# Mutating an antibody Fv against the EryA2 carrier domain

The target was a carrier domain of erythronolide synthase EryA2 from Saccharopolyspora erythraea, part of the assembly line that builds the core of erythromycin.

Target sequence: ENLLELVANAVAEVLGHESAAEINVRRAFSELGLDSLNAMALRKRLSASTGLRLPASLVFDHPTVTALAQHLRARL

Starting Fv: VH: QVQLVQSGAEVKKPGASVKVSCKGSGYNFTSYDVHWVRQAPGQRLEWIGEIFPLFALTRYNQKFKGRVTLTVDISASTAYMELSSLRSEDTAVYYCARDSSDIDAIDIWGQGTLVTVSS VL: DVVMTQSPLSLPVTPGEPASISCRSSQSLDETGDWDGLNWYLQKPGQSPQLLIYGASNRFSGVPDRFSGSGSGTDFTLKISRVEAEDVGVYYCMQDQQYPLTFGQGTKVEIK

Predicted structure:
Amino acid sequence: ENLLELVANAVAEVLGHESAAEINVRRAFSELGLDSLNAMALRKRLSASTGLRLPASLVFDHPTVTALAQHLRARL
Amino acid sequence: QVQLVQSGAEVKKPGASVKVSCKGSGYNFTSYDVHWVRQAPGQRLEWIGEIFPLFALTRYNQKFKGRVTLTVDISASTAYMELSSLRSEDTAVYYCARDSSDIDAIDIWGQGTLVTVSS
Amino acid sequence: DVVMTQSPLSLPVTPGEPASISCRSSQSLDETGDWDGLNWYLQKPGQSPQLLIYGASNRFSGVPDRFSGSGSGTDFTLKISRVEAEDVGVYYCMQDQQYPLTFGQGTKVEIK
């Protein structure tokens, strides 16, 4: 499974980008323009995709696509 | 004061449907998951599903998939659970409950709604 | 599904004495160290459940300090340092780290 791609796609979706290729996977979500509403949307979409209940602090604790993908991999 | 107030008790026949309401007050209704949990007489608590009101994003316990529908009316700050094709074993007290993102746990429960399914 | 197993299922207590309730999960609830999705609830007679402990060890607002939670992984404990008459009811552990959310069988605490 390609969790990096899954997370990048979800981020692109919530930010309104046309593809995941526009997402710098090593930039902090705050630098990508993710606000609190979009962070909630990202968390809920990833929860649906992975079957995991994810905490509200998810994007603060794992603040890049790369870090978040690594976290999800460890939980799966 | 954060509060969840549920609709009143229901008596239904097998094969019918029931729709229970849950009105939230004292908090930002759209920002917190609403869970539904039931307790049949003498049984443990059983999770039915959840809805995140802002996006109407639902997740169901697979045990109830196909029979349960969770919805919200944001303008009324009210969540609904509809359970169809009722059987006698669906007799239970049904609770709604709020999931607090501040603590990542269900913190506030409604008062419960008794649903009795009998012929 | 993660199976939650409580012991004992019945716990008669003398007021003023300690009580301890065990909860075991069929899978670890702390695999990454991020968060223990283990919570404790009390359902007093005729009432809906009320939150006591969240995240294995955090006391919810307004809960007396005689209640404490501990444990990690698969083994968790709720302790009441000195049981009071108002503490009677059924105690449930619940995991909310994985879907579906699941509850233990309950431990009925009553005065003997």

The site comprised a helical face from L37 to A48, a loop from G51 to A56, and the last helix around R75. Binder residues carry a VH or VL label, target residues carry none, and numbering is sequential along each chain. All structures and outcomes were computed predictions, not measurements. Each variant was built on, and compared with, the best design so far, called the incumbent.

1. VH S101K, in CDR-H3, ranked slightly better and became the incumbent. The serine had only grazed A56, and the longer lysine grazed M40 as well. Such faint contacts offered no clear explanation for the gain.

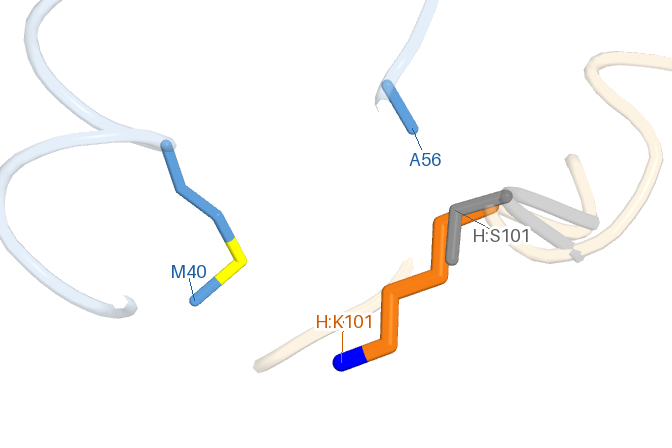
VH S101K near M40 and A56, with the old side chain gray, the new one orange and target residues blue. Throughout, dashed lines are the polar contacts of just the one model drawn; the discussion ignores those that don't recur across predictions.

2. VH F55D, in CDR-H2, ranked about the same and was not kept. The ring had rested on A41, whereas aspartate found no lasting partner, and VH L54 lost its packing on L37. New salt bridges, from VH D33 to R43 and VH E50 to K44, may have offset the lost nonpolar contact.

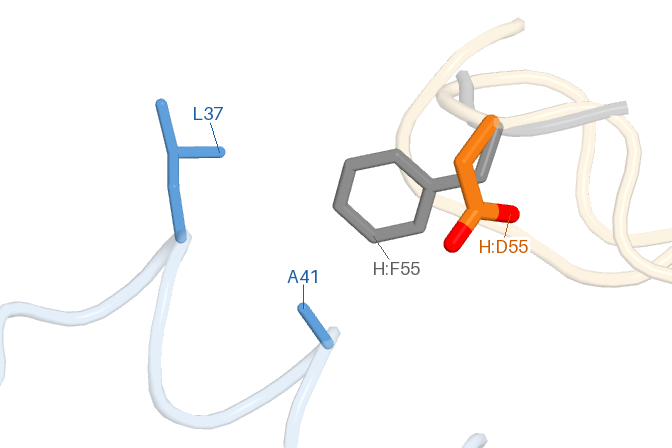
VH F55D with target L37 and A41.

3. VH L57D + VL Q98M ranked better, and both mutations were carried forward. In CDR-H2, the aspartate lay against K44 as leucine had, while the CDR-L3 methionine brushed G51, L52 and R53, where glutamine had made no stable contact. VH E50 gained a salt bridge to K44, and VH F55 reached M40. Extra negative charge near a lysine plausibly helped, but neither mutation was tested alone.

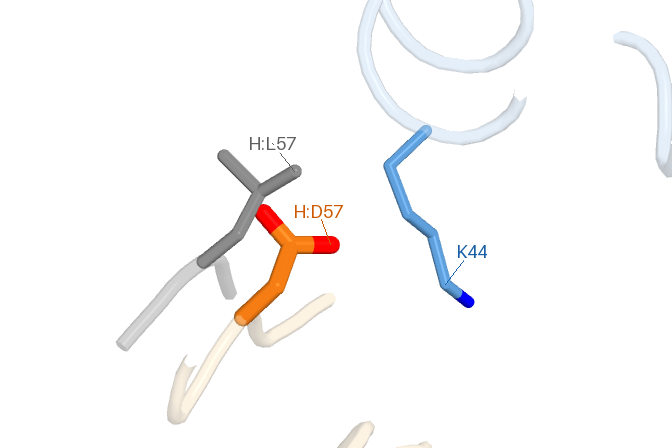
VH L57D beside target K44.

4. VL E31V + T32N + Q97Y ranked far better and replaced the incumbent. In CDR-L1, valine packed against A74 and R75 where glutamate had been unengaged, and asparagine gave up threonine's faint touch on H71. In CDR-L3, tyrosine preserved glutamine's hydrogen bonds to R53 and R75, packed against R75 and bonded to its backbone. VL M98 also settled onto L52. Closer packing around R75 probably mattered, although the credit belonged to the set.

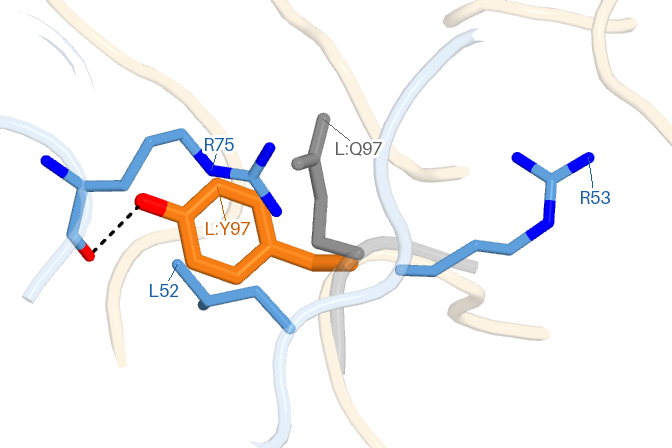
VL Q97Y with target L52, R53 and R75.

5. VH A105V + VL M98R ranked slightly worse and was dropped. The CDR-H3 valine, like alanine, scarcely reached R53. Arginine kept methionine's contact with L52 and added hydrogen bonds to the backbone of R75 and L76, but VL D96 stopped packing on R53. Positive charge between the target's arginines may have cost more than the new bonds returned.

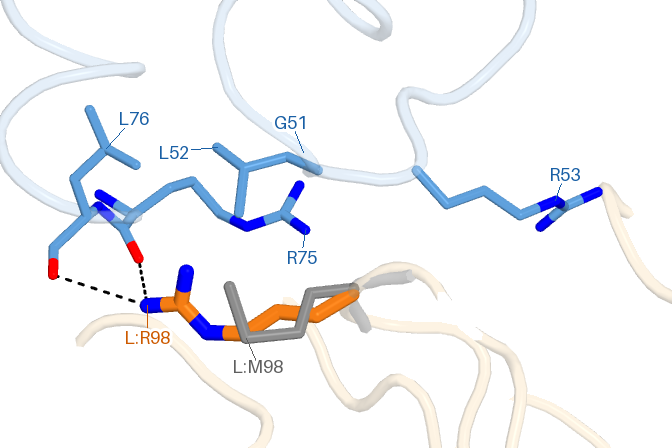
VL M98R with target G51, L52, R53, R75 and L76.

6. With VH D33P + F52Y, the design ranked far worse. Proline reduced the CDR-H1 salt bridge with K44 to a glancing contact. Tyrosine covered M40 and K44 as phenylalanine had, though VH F55 came away from A41. The lost charge pair and proline's backbone constraint were plausible causes, but the added hydroxyl could not be excluded.

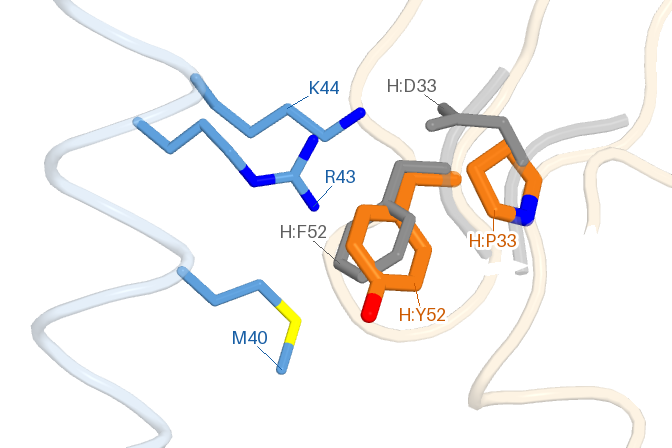
VH D33P + F52Y with target M40, R43 and K44.

7. VL Y99F, in CDR-L3, left the ranking essentially unchanged, so the incumbent stayed. Either ring packed against L52 and R53, and the main-chain hydrogen bond with G51 persisted. The hydroxyl appeared dispensable, and new contacts from VH D33 to R43 and VH R59 to S47 brought no evident advantage.

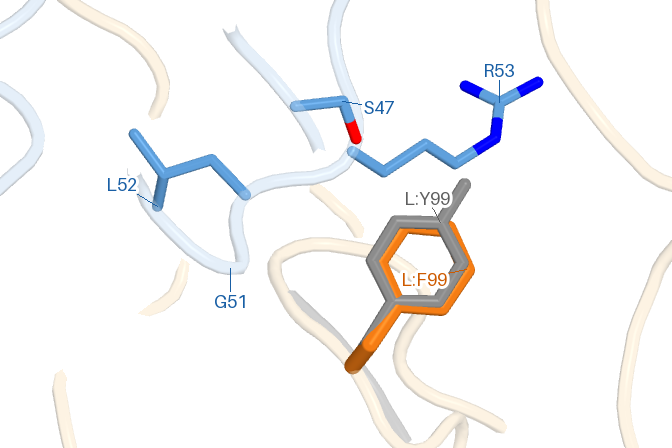
VL Y99F with target S47, G51, L52 and R53.

8. VH F52Y + VL W35Y + VL D96G ranked far worse. Both tyrosines retained their predecessors' packing, VH Y52 on M40 and K44 and VL Y35 on P55 and R75. Glycine removed the CDR-L3 salt bridge and packing with R53, and VL Y97 lost its bond to the R75 backbone. VL Y35 and the VL G96 backbone now hydrogen-bonded to R53, perhaps a poor substitute for an opposite charge.

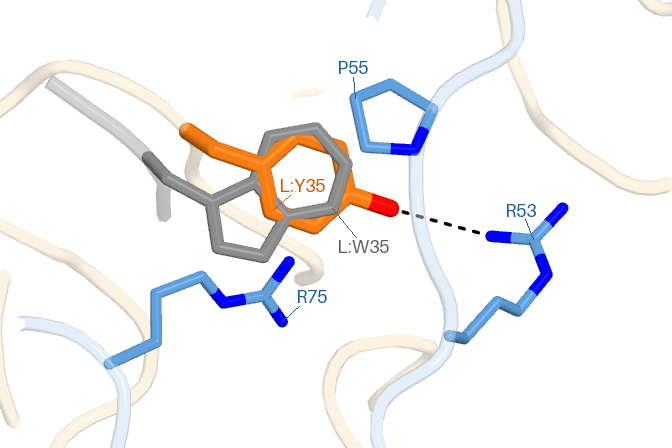
VL W35Y with target R53, P55 and R75.

9. The single mutation VH D104M ranked far worse. This CDR-H3 aspartate had lain against P55, bonding through its own backbone to R53 and also to the backbone of A56. With methionine, the complex could not be placed reliably, which suggested that the target loop suited a short polar side chain over a long nonpolar one.

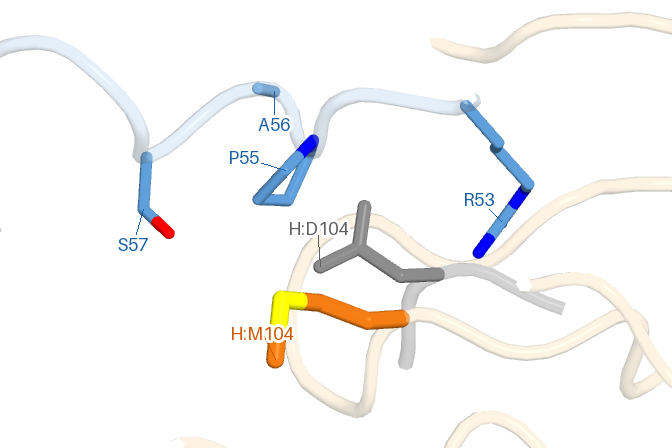
VH D104M with target R53, P55, A56 and S57.

10. VH K101S + VL Y97V also ranked far worse. The restored serine grazed A56 just as lysine had. Valine kept its main-chain bonds to R53 and R75 but lost tyrosine's packing and other hydrogen bonds at R75. Since VH S101K had brought only a slight gain, losing the tyrosine was the likelier cause.

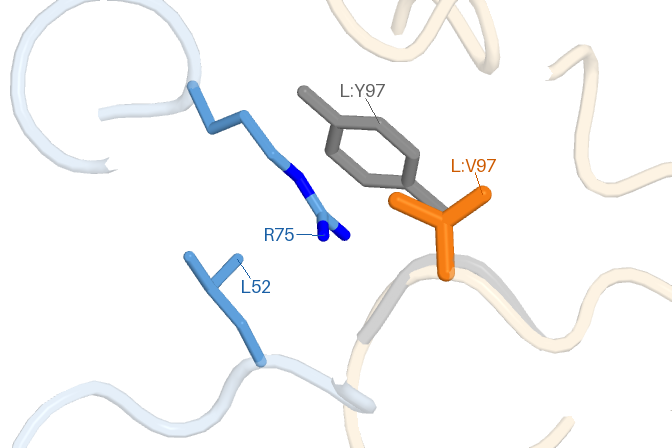
VL Y97V with target L52 and R75.

11. VH F52D + VH F55D + VL Y97D ranked far worse. Both VH aspartates formed salt bridges with K44, but the existing ones from VH D33 and VH E50 vanished, as did the rings' packing across L37, M40 and A41. VL D97 likewise traded packing on R75 for a salt bridge. The added acids seemed to displace existing partners while sacrificing nonpolar contact.

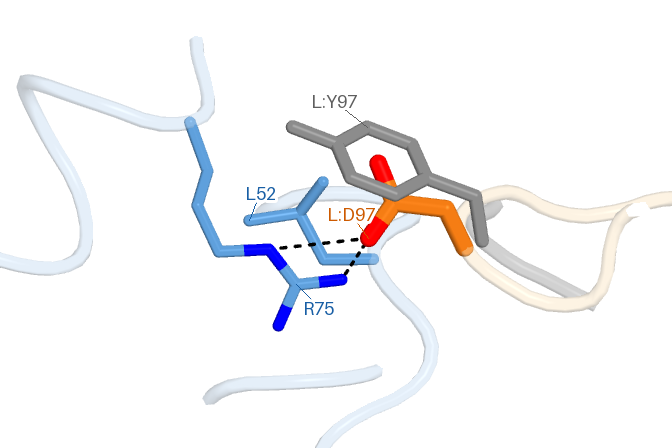
VL Y97D with target L52 and R75.

12. VH D104Y + VL D96Q produced a design that ranked far worse. The aspartates had gripped the target loop, VH D104 along R53, P55 and A56, and VL D96 through a salt bridge to R53. No trustworthy pose emerged, so new contacts could not be assigned. The result echoed variant 9 without separating the mutations.

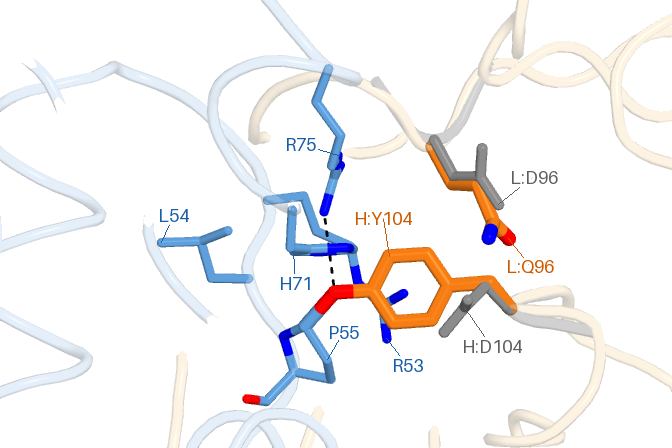
VH D104Y + VL D96Q, with the old binder laid onto the new pose, near target R53, L54, P55, H71 and R75.

13. VL V31R + Y97N + M98Q ranked far worse. Arginine packed on R75 and bonded to its backbone, but lost valine's contact with A74 and brought like charges together. Asparagine kept some of tyrosine's hydrogen bonding without its packing, while glutamine still lay against L52. Repulsion and thinner cover around R75 were reasonable explanations.

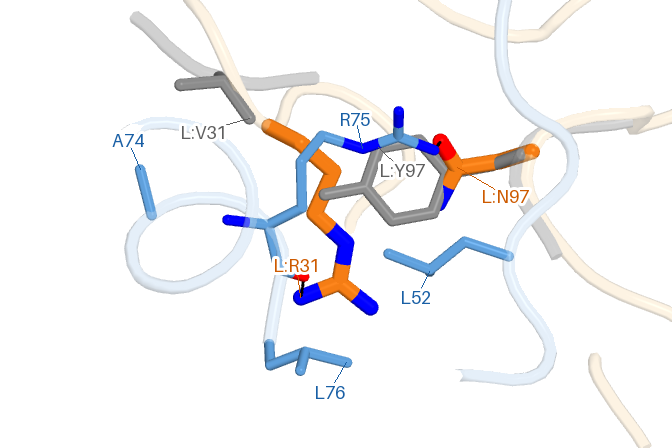
VL V31R + Y97N with target L52, A74, R75 and L76.

14. After VH F52W + D99W, the ranking was far worse. Phenylalanine had packed against M40 and K44, and the CDR-H3 aspartate had formed a salt bridge with R53. The new arrangement was too uncertain to interpret, and tryptophan's bulk, the missing charge or both could have been responsible.

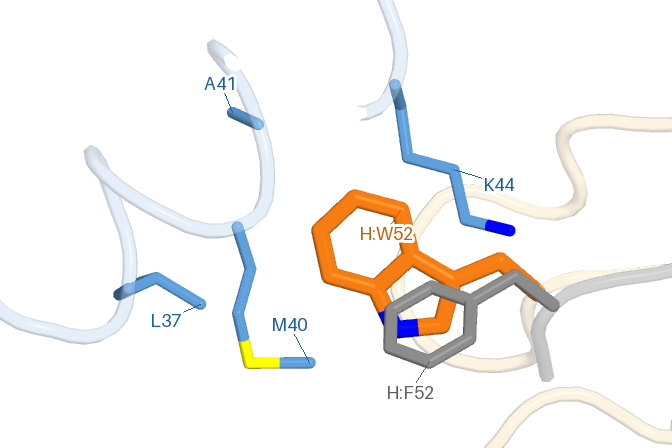
VH F52W with target L37, M40, A41 and K44.

15. VL Y97D + M98R ranked worse. Aspartate again exchanged tyrosine's packing for a salt bridge with R75, and VL V31 also slipped off that residue. Arginine stayed on L52 and bonded to the R75 backbone, while VH R59 moved near the like-charged K44. Because variant 5 had carried VL M98R with only a slight loss, VL Y97D probably contributed.

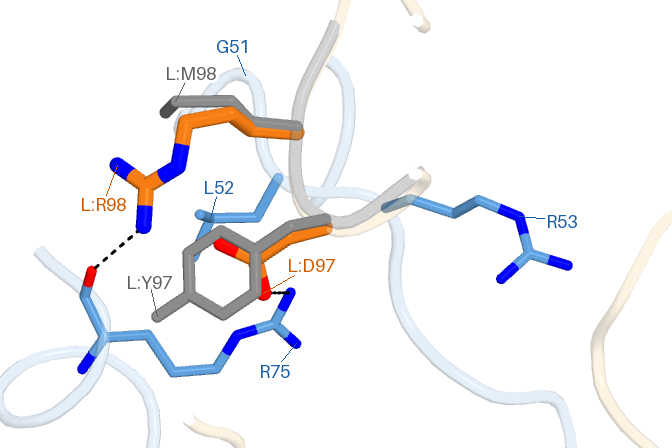
VL Y97D + M98R with target G51, L52, R53 and R75.

The best design overall was variant 4, which carried VH L57D + S101K and VL E31V + T32N + Q97Y + Q98M. It ranked far better than the start, with a confidently predicted interface.

Final Fv: VH: QVQLVQSGAEVKKPGASVKVSCKGSGYNFTSYDVHWVRQAPGQRLEWIGEIFPLFADTRYNQKFKGRVTLTVDISASTAYMELSSLRSEDTAVYYCARDSKDIDAIDIWGQGTLVTVSS VL: DVVMTQSPLSLPVTPGEPASISCRSSQSLDVNGDWDGLNWYLQKPGQSPQLLIYGASNRFSGVPDRFSGSGSGTDFTLKISRVEAEDVGVYYCMQDYMYPLTFGQGTKVEIK

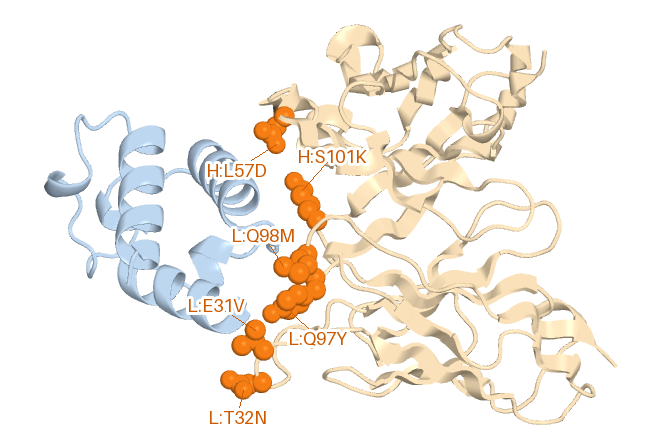
The final complex, with the target pale blue, the binder pale orange and side chains that differ from the start as orange spheres.

Against this target, the predictions favored acidic partners for K44 (VH D33 and VH E50) and for R53 (VH D99 and VL D96), with the short, polar VH D104 against the loop. They favored packing around R75, supplied by the nonpolar VL V31 and the aromatic VL W35 and VL Y97, the last also offering hydrogen bonds. VH F52 covered M40 and K44, although it was never changed alone, and VL M98 lay on L52. VH position 55 tolerated aspartate, and VL position 99 accepted either tyrosine or phenylalanine. The changes to avoid, judged mostly from combined mutations, were removing the acids that held K44 and the loop, adding positive charge beside R75, and replacing VL Y97 with a smaller residue, even one that offered a salt bridge.